Tuning a nanobody against a bacterial muconolactone isomerase domain protein

The target is a bacterial protein containing a muconolactone isomerase domain. Its site combines an acidic helical face with a hydrophobic patch and a neighbouring loop that carries an arginine.

Target sequence: MKFLIAVEPNPARQPPPEQLPQLLRAQADTLRAQLQSGKLDCVYSTGQGAGFGIADAASVEQVWERIAENPFALFWDITVTALGDPIALTEIQVRMVTAAQPVGATSRN

Starting nanobody: QVQLVESGGGLVQAGGSLRLSCAASGFTFSIYFAAWYRQAPGKEREWVAAIIFKSGKTKYADSVKGRFTISRDNAKNTVYLQMNSLKPEDTAVYYCYVQSVDGYWGQGTQVTVSA

The predicted pose of the binder on its target:
């Protein structure tokens, strides 16, 4: 399953300044490892310390367990959104619309 | 409705100990991690300690390592902070933060450490 993870820094939960260099280094290593393993499909910064990524996981609980281990998780506002397959969704909608059409009402002279 | 109730603060002499509690109720989803923050007058709120609820793994700010211990009771959805060897610079309002799908703050409990 795919999940959108979006993060923003929270002014009320700032990292200790003396630990910031180690936290930044650990974050870079974490992102690199997760991209290499396929746990993240992609990750991008959006400026001002914010960013997002697309996670591949079995459940939303698995995503949050990985987030909890992230060095910066304590200092972010985090949202996780389950992502659907729009092609599969569209095909379900085609079937629903087709099943709702009256059988035998279509072609009569 | 989610509620966080902090307790255990108070006045203590330097070198003393206090144990803070944060009881969480009303959560529909799992708690993934919790933390304690503190804010002294005129200063920014700063992180103190964190615990990952599933694994029990703990993390601490350098200023409190070896003196403070964070723990949790999964059955009670409660987070604790054992504060030993307290110093006047530990004086602050201590806030519990709990991360489920959403994050929640407690209202804070005052800790005052006299010389």
């Amino acid at each position: 399953m795919k999940f959108l993870i979006a993060v923003e820094p929270n002014p009320a939960r700032q990292p200790p300044p003396e630990q910031l260099p180690q936290l930044l280094r650990a974050q870079a290593d974490t992102l690199r490892a997760q991209l290499q393993s396929g746990k993240l499909d992609c990750v991008y910064s959006t400026g001002q310390g914010a960013g997002f990524g697309i996670a591949d996981a079995a459940s939303v609980e698995q995503v949050w367990e990985r987030i909890a281990e992230n060095p910066f998780a304590l200092f972010w506002d985090i949202t996780v959104t389950a992502l659907g397959d729009p092609i599969a969704l569209t095909e379900i909608q085609v079937r629903m619309v087709t099943a709702a059409q009256p059988v035998g009402a279509t072609s009569r002279n | 409705q989610v509620q966080l109730v902090e307790s255990g603060g108070g006045l203590v002499q330097a070198g003393g100990s206090l144990r803070l509690s944060c009881a969480a109720s009303g959560f529909t989803f799992s708690i993934y991690f919790a933390a304690w923050y503190r804010q002294a007058p005129g200063k920014e709120r700063e992180w103190v300690a964190a615990i990952i609820f599933k694994s029990g793994k703990t993390k601490y700010a350098d200023s409190v390592k070896g003196r403070f211990t964070i723990s949790r009771d999964n059955a009670k959805n409660t987070v604790y902070l054992q504060m030993n060897s307290l110093k006047p610079e530990d004086t602050a309002v201590y806030y519990c933060y709990v991360q489920s799908v959403d994050g929640y703050w407690g209202q804070g409990t005052q800790v005052t450490v006299s010389a």

Residues are numbered sequentially along each chain, not by an antibody scheme. All structures and binding effects here are computed, not measured, and may be mistaken.

At the start, the binder's Tyr32 and Gln99 rest on target Trp64, while its Phe33, Trp47, Ala50 and Ile52 cover the patch around Ala68 and Leu74. Binder Lys54 and Lys57 pair with target Glu65 and Glu69, and binder Tyr37, Tyr97 and Trp105 gather around target Arg13. Every mutation is in the binder, and each mutant is made from and compared with the incumbent, the best design so far.

Upon Ser30Arg in CDR1 and Val101Pro in CDR3, the complex is predicted to form far less readily. Ser30 has no steady contact, and Val101 only grazes target Trp64 and Ile78. The mutant has no reliable docking; proline may constrain the loop, but the two effects cannot be separated.

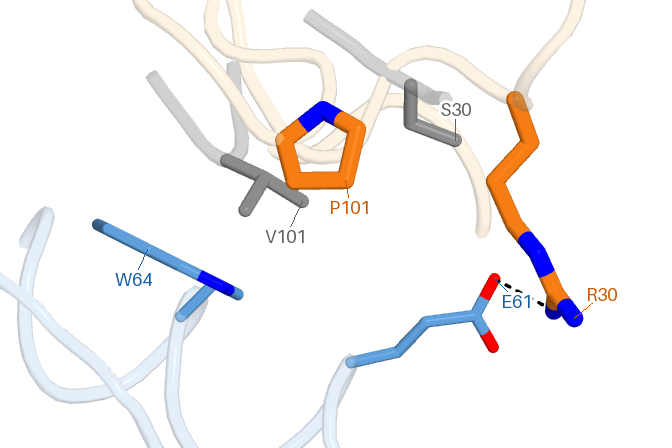
Val101Pro and Ser30Arg with target Glu61 and Trp64, old side chains in gray, new ones in orange and target residues in blue. Dashes in these pictures mark polar contacts in a single prediction; a bond that most other predictions lack is treated as absent in the text.

For predicted binding, Ser30Arg with Ser55Asn in CDR2 and Val101Leu is strongly detrimental. Ser55 merely brushes target Glu69, so all three positions are peripheral, and their contacts do not explain why a convincing complex disappears.

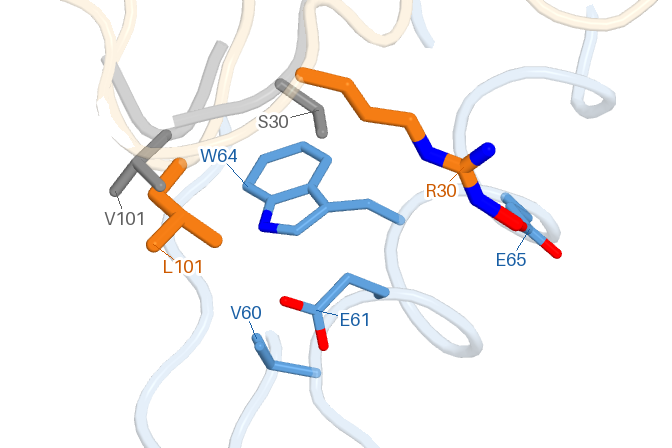
Ser30Arg and Val101Leu with target Val60, Glu61, Trp64 and Glu65.

Following Phe29Asp in CDR1, the modelled complex shows severely impaired binding. Phe29 has no steady target contact, yet the docking becomes uncertain. An indirect effect on loop shape is possible.

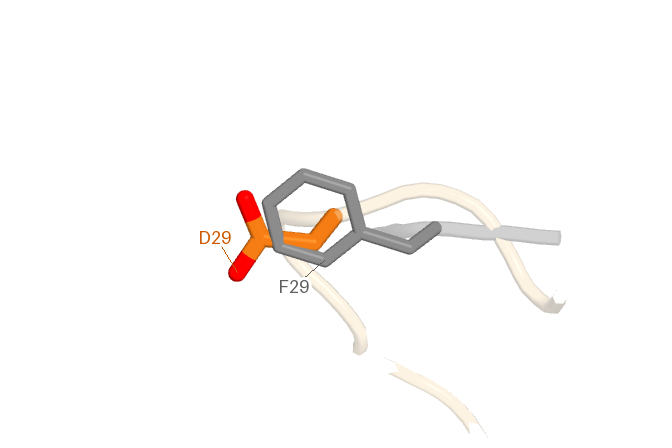
Phe29Asp, with no target residue close enough to draw.

The variant with Lys57Arg in CDR2 and Tyr97Phe in CDR3 is predicted to bind more strongly than the incumbent, and replaces it. Arg57 keeps the salt bridge to target Glu69. Phe97 still lies against target Arg13 but lacks the hydroxyl that hydrogen-bonded to it. That bond is evidently dispensable here, and guanidinium may suit the carboxylate better, though neither mutation can be credited alone.

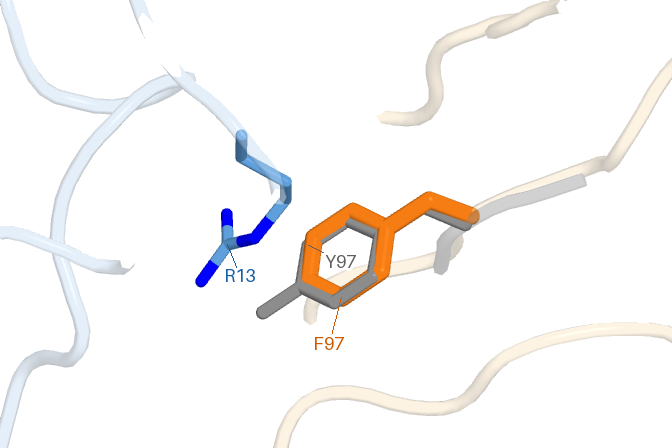
Tyr97Phe with target Arg13.

Upon Phe97Thr, the complex is expected to form far less readily, with no dependable placement. A small, branched side chain cannot offer target Arg13 the flat face of a ring, and that loss is a plausible cause.

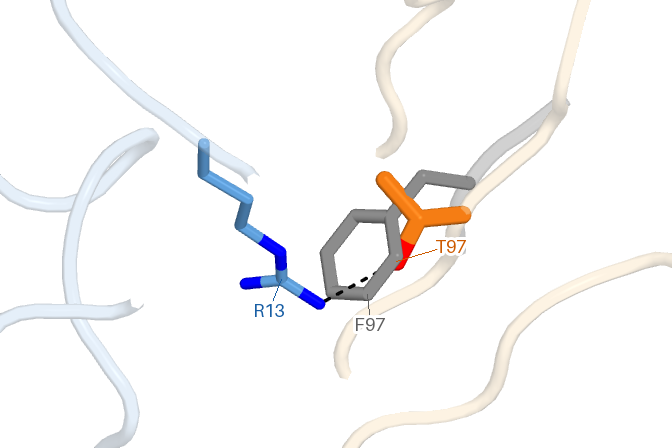
Phe97Thr with target Arg13.

As far as computed binding goes, Ala50Glu and Ile52Val in CDR2, together with Phe97Tyr, are highly detrimental. Ala50 sits against target Leu74, and Ile52 against Ala68 and Glu69. Forcing a carboxylate into this snug, largely hydrophobic region while trimming its neighbour could explain why the model no longer settles.

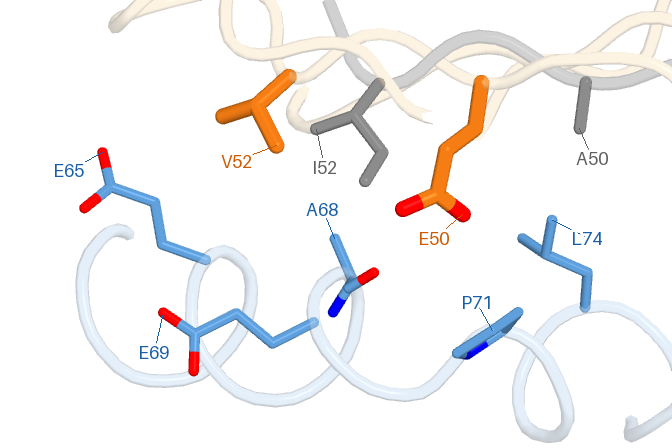
Ile52Val and Ala50Glu with target Ala68, Glu69 and Leu74.

Following Tyr32Met and Phe33Ile in CDR1 and Lys54Arg in CDR2, predicted binding is badly impaired and the docking unreliable. In the incumbent, Tyr32 hydrogen-bonds to target Glu61 and leans on Trp64, while Phe33 covers Ala68, Ala73 and Leu74. Arg54 retains the charge that pairs with target Glu65, so the missing rings seem the likelier cause.

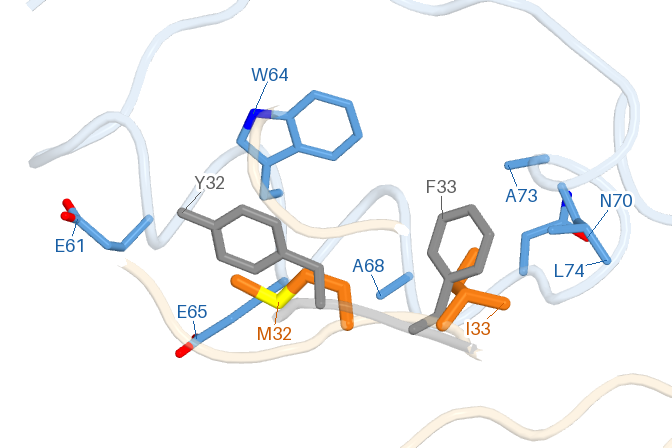
Phe33Ile and Tyr32Met with target Glu61, Trp64, Ala68 and Leu74.

The Ser55Ala, Phe97Tyr variant appears in the model to bind far less strongly than the incumbent, with no clear orientation. Ser55 by now donates a hydrogen bond to target Glu69, which alanine cannot do. Tyr97 docked against target Arg13 in the starting design, so I suspect the lost serine hydroxyl, although it is not isolated.

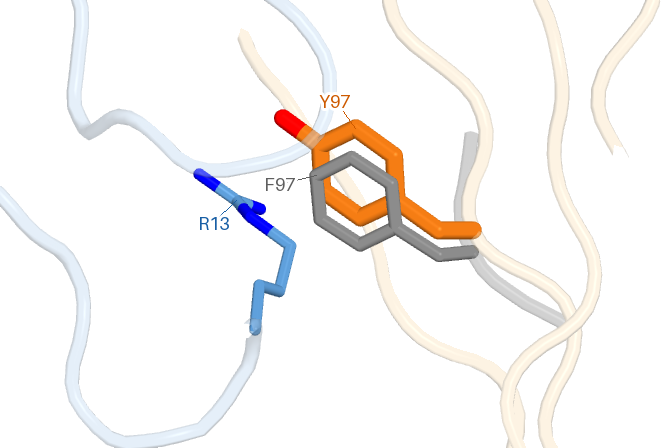
Phe97Tyr with target Arg13.

Upon Lys54Tyr, Phe97Tyr and Val101Arg, the complex is predicted to form much less readily. No trustworthy arrangement remains to show what becomes of position 97 at target Arg13 or position 101 near Trp64. Tyrosine cannot keep Lys54's salt bridge to target Glu65, which may contribute.

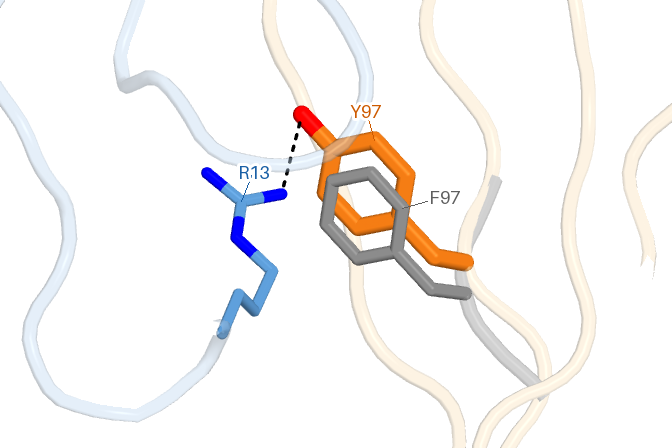
Phe97Tyr with target Arg13.

In terms of expected binding, Ser30Arg with Ser55Pro is very detrimental, leaving the binder without a definite position. Ser30 only skims target Glu61, whereas proline removes Ser55's hydrogen bond to Glu69 and could distort the CDR2 turn. Every Arg30 mutant so far fares badly, but always in company.

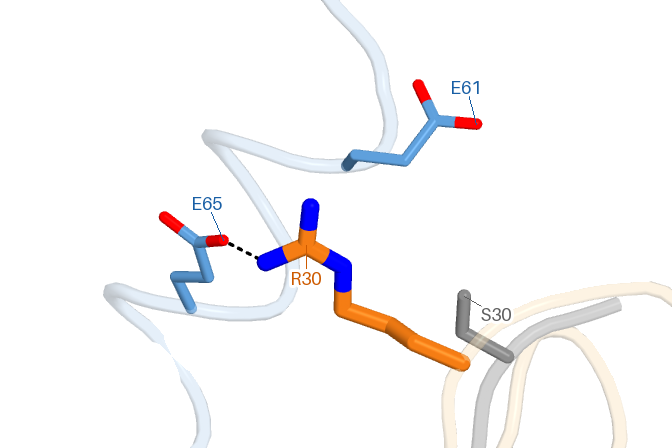
Ser30Arg with target Glu61 and Glu65.

Following Ser30Ala, Tyr32Asn and Lys54Pro, computed binding is sharply impaired, with no credible docking. Ser30 offers little contact to lose, but the other mutations remove the ring on target Trp64 and the charge facing Glu65, probably weakening the grip on the helix.

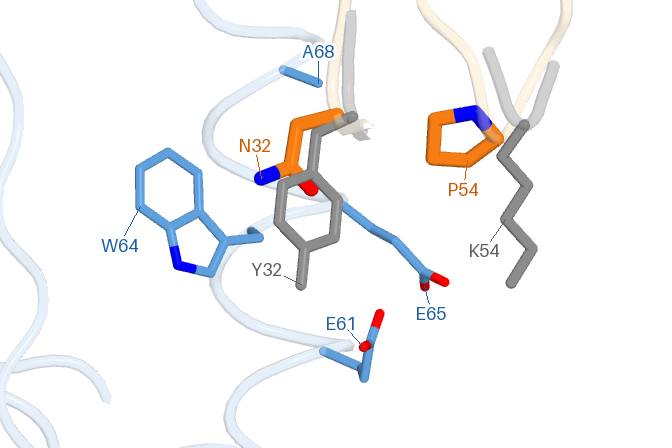
Tyr32Asn and Lys54Pro, laid onto the earlier design's pose, with target Glu61, Trp64, Glu65 and Ala68.

The Gln99Arg variant, altered in CDR3, is predicted to bind about as strongly as the incumbent, which stays. Arginine lies on target Trp64 as glutamine did, but brings a positive charge close to target Arg13. Any benefit from the indole may be offset by repulsion.

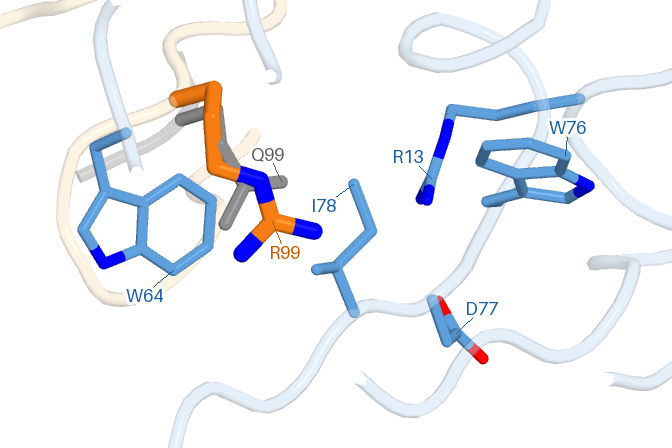
Gln99Arg with target Arg13, Trp64 and Trp76.

Upon Lys54Tyr, Ser55Asn and Phe97Glu, the modelled complex forms far less readily and has no settled geometry. Asn55 could still donate to target Glu69, but the bridge to Glu65 and the ring against Arg13 are gone. Glutamate might in principle pair with Arg13, yet it does not rescue this combination.

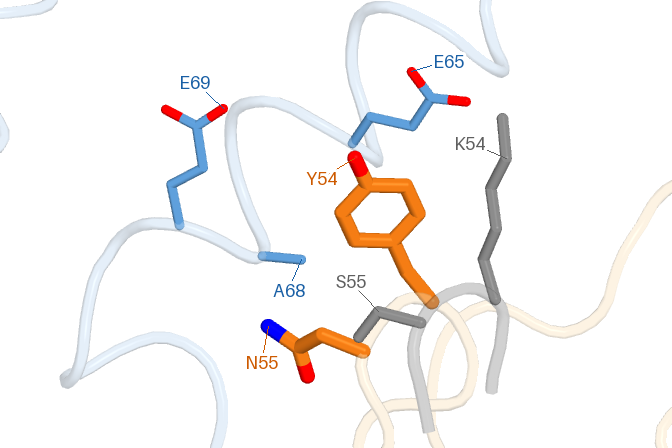
Lys54Tyr and Ser55Asn with target Glu65, Ala68 and Glu69.

For predicted binding, Ser30Lys with Gln99Arg and Val101Arg is beneficial, and this mutant becomes the incumbent. Where valine just reached target Trp64, Arg101 packs against Val60 and Trp64 and forms a salt bridge with Glu61. Lys30 only grazes Glu61, and Arg99 stays on Trp64, near Arg13. Since Gln99Arg alone is neutral, Arg101 is the likeliest contributor, though it is not isolated and did not rescue the earlier mutant lacking Lys54 and Phe97.

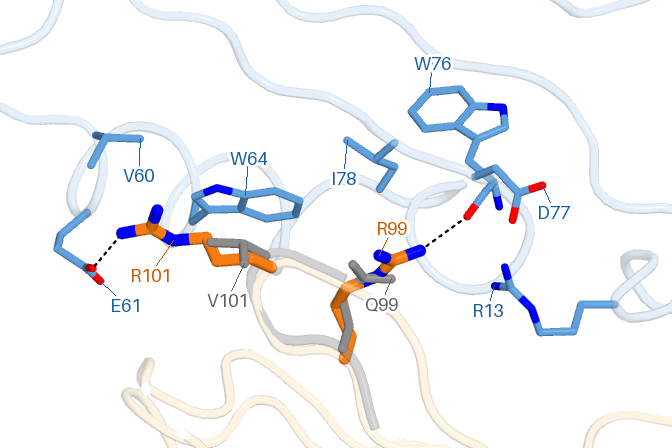
Gln99Arg and Val101Arg with target Arg13, Val60, Glu61 and Trp64.

Following Tyr32Gln and Ile52Tyr, expected binding is greatly impaired, and no convincing complex emerges. Glutamine gives up the ring against target Glu61 and Trp64, while tyrosine may be too bulky for the space isoleucine fills over Ala68 and Glu69.

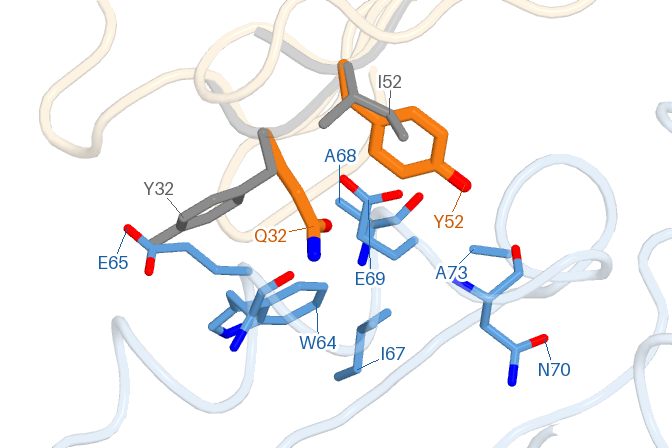
Tyr32Gln and Ile52Tyr, laid onto the earlier design's pose, with target Trp64, Ala68 and Glu69.

The Ser55Asn variant is computed to bind about as strongly as the incumbent, and is not kept. The amide takes over serine's hydrogen bond to target Glu69. This suggests that a small donor suffices, and that the earlier Asn55 mutants suffered from their other mutations.

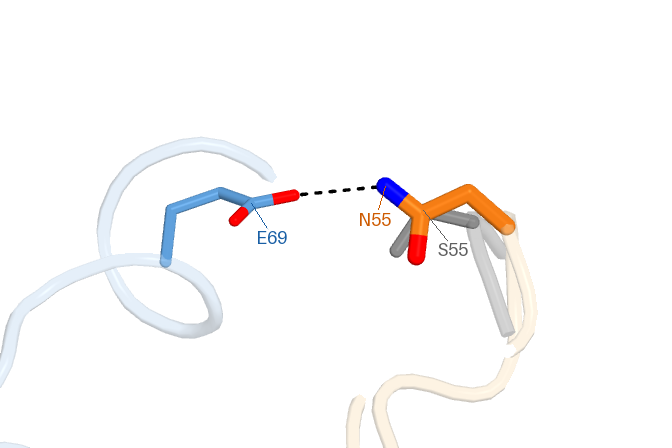
Ser55Asn with target Glu69.

Upon Phe29Asp, now in a different background, the complex is predicted to form more readily, giving a new incumbent. Asp29 makes no steady target contact, any more than phenylalanine did. However, neighbouring Lys30 gains a salt bridge to target Glu65, while Arg101 loses its packing on Trp64. Perhaps CDR1 shifts in a way that pays only with lysine at 30; the starting design, where this same mutation was so damaging, had serine there.

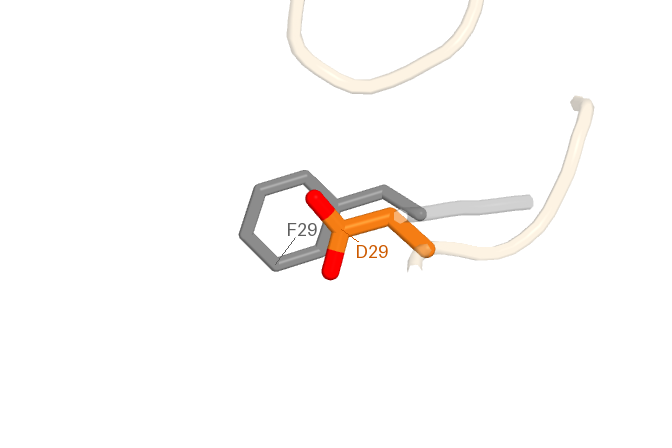
Phe29Asp, with no target residue near enough to be shown.

That mutant is the overall best, carrying Phe29Asp, Ser30Lys, Lys57Arg, Tyr97Phe, Gln99Arg and Val101Arg. It is predicted to bind far better than the start, although its modelled interface is only moderately certain.

Final nanobody: QVQLVESGGGLVQAGGSLRLSCAASGFTDKIYFAAWYRQAPGKEREWVAAIIFKSGRTKYADSVKGRFTISRDNAKNTVYLQMNSLKPEDTAVYYCFVRSRDGYWGQGTQVTVSA

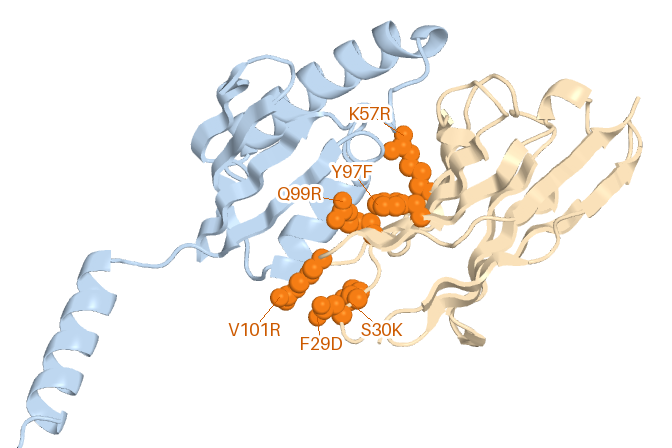
The whole final complex, with the target pale blue, the binder pale orange and side chains that differ from the start as orange spheres.

The predictions favor a binder that meets the acidic helix with positive charge: Lys30 and Lys54 at target Glu65, Arg57 at Glu69 and Arg101 at Glu61, supported by a serine or asparagine at 55 donating to Glu69. They also favor keeping the packed centre, with binder Tyr32 on target Trp64 and binder Phe33, Trp47, Ala50 and Ile52 over the Ala68 and Leu74 patch. Around target Arg13 they favor aromatics, namely binder Tyr37, Trp105 and Phe97, although Phe97's direct contact does not persist in the final model. Position 99 accepts glutamine or arginine, and Asp29 helps only in the later background.

The changes to avoid, mostly judged from combined mutations, are removing the rings at binder positions 32, 33 or 97, putting charge at 50, resizing 52, dropping the positive charge at 54 or the donor at 55, placing arginine at 30, and introducing proline at 54, 55 or 101.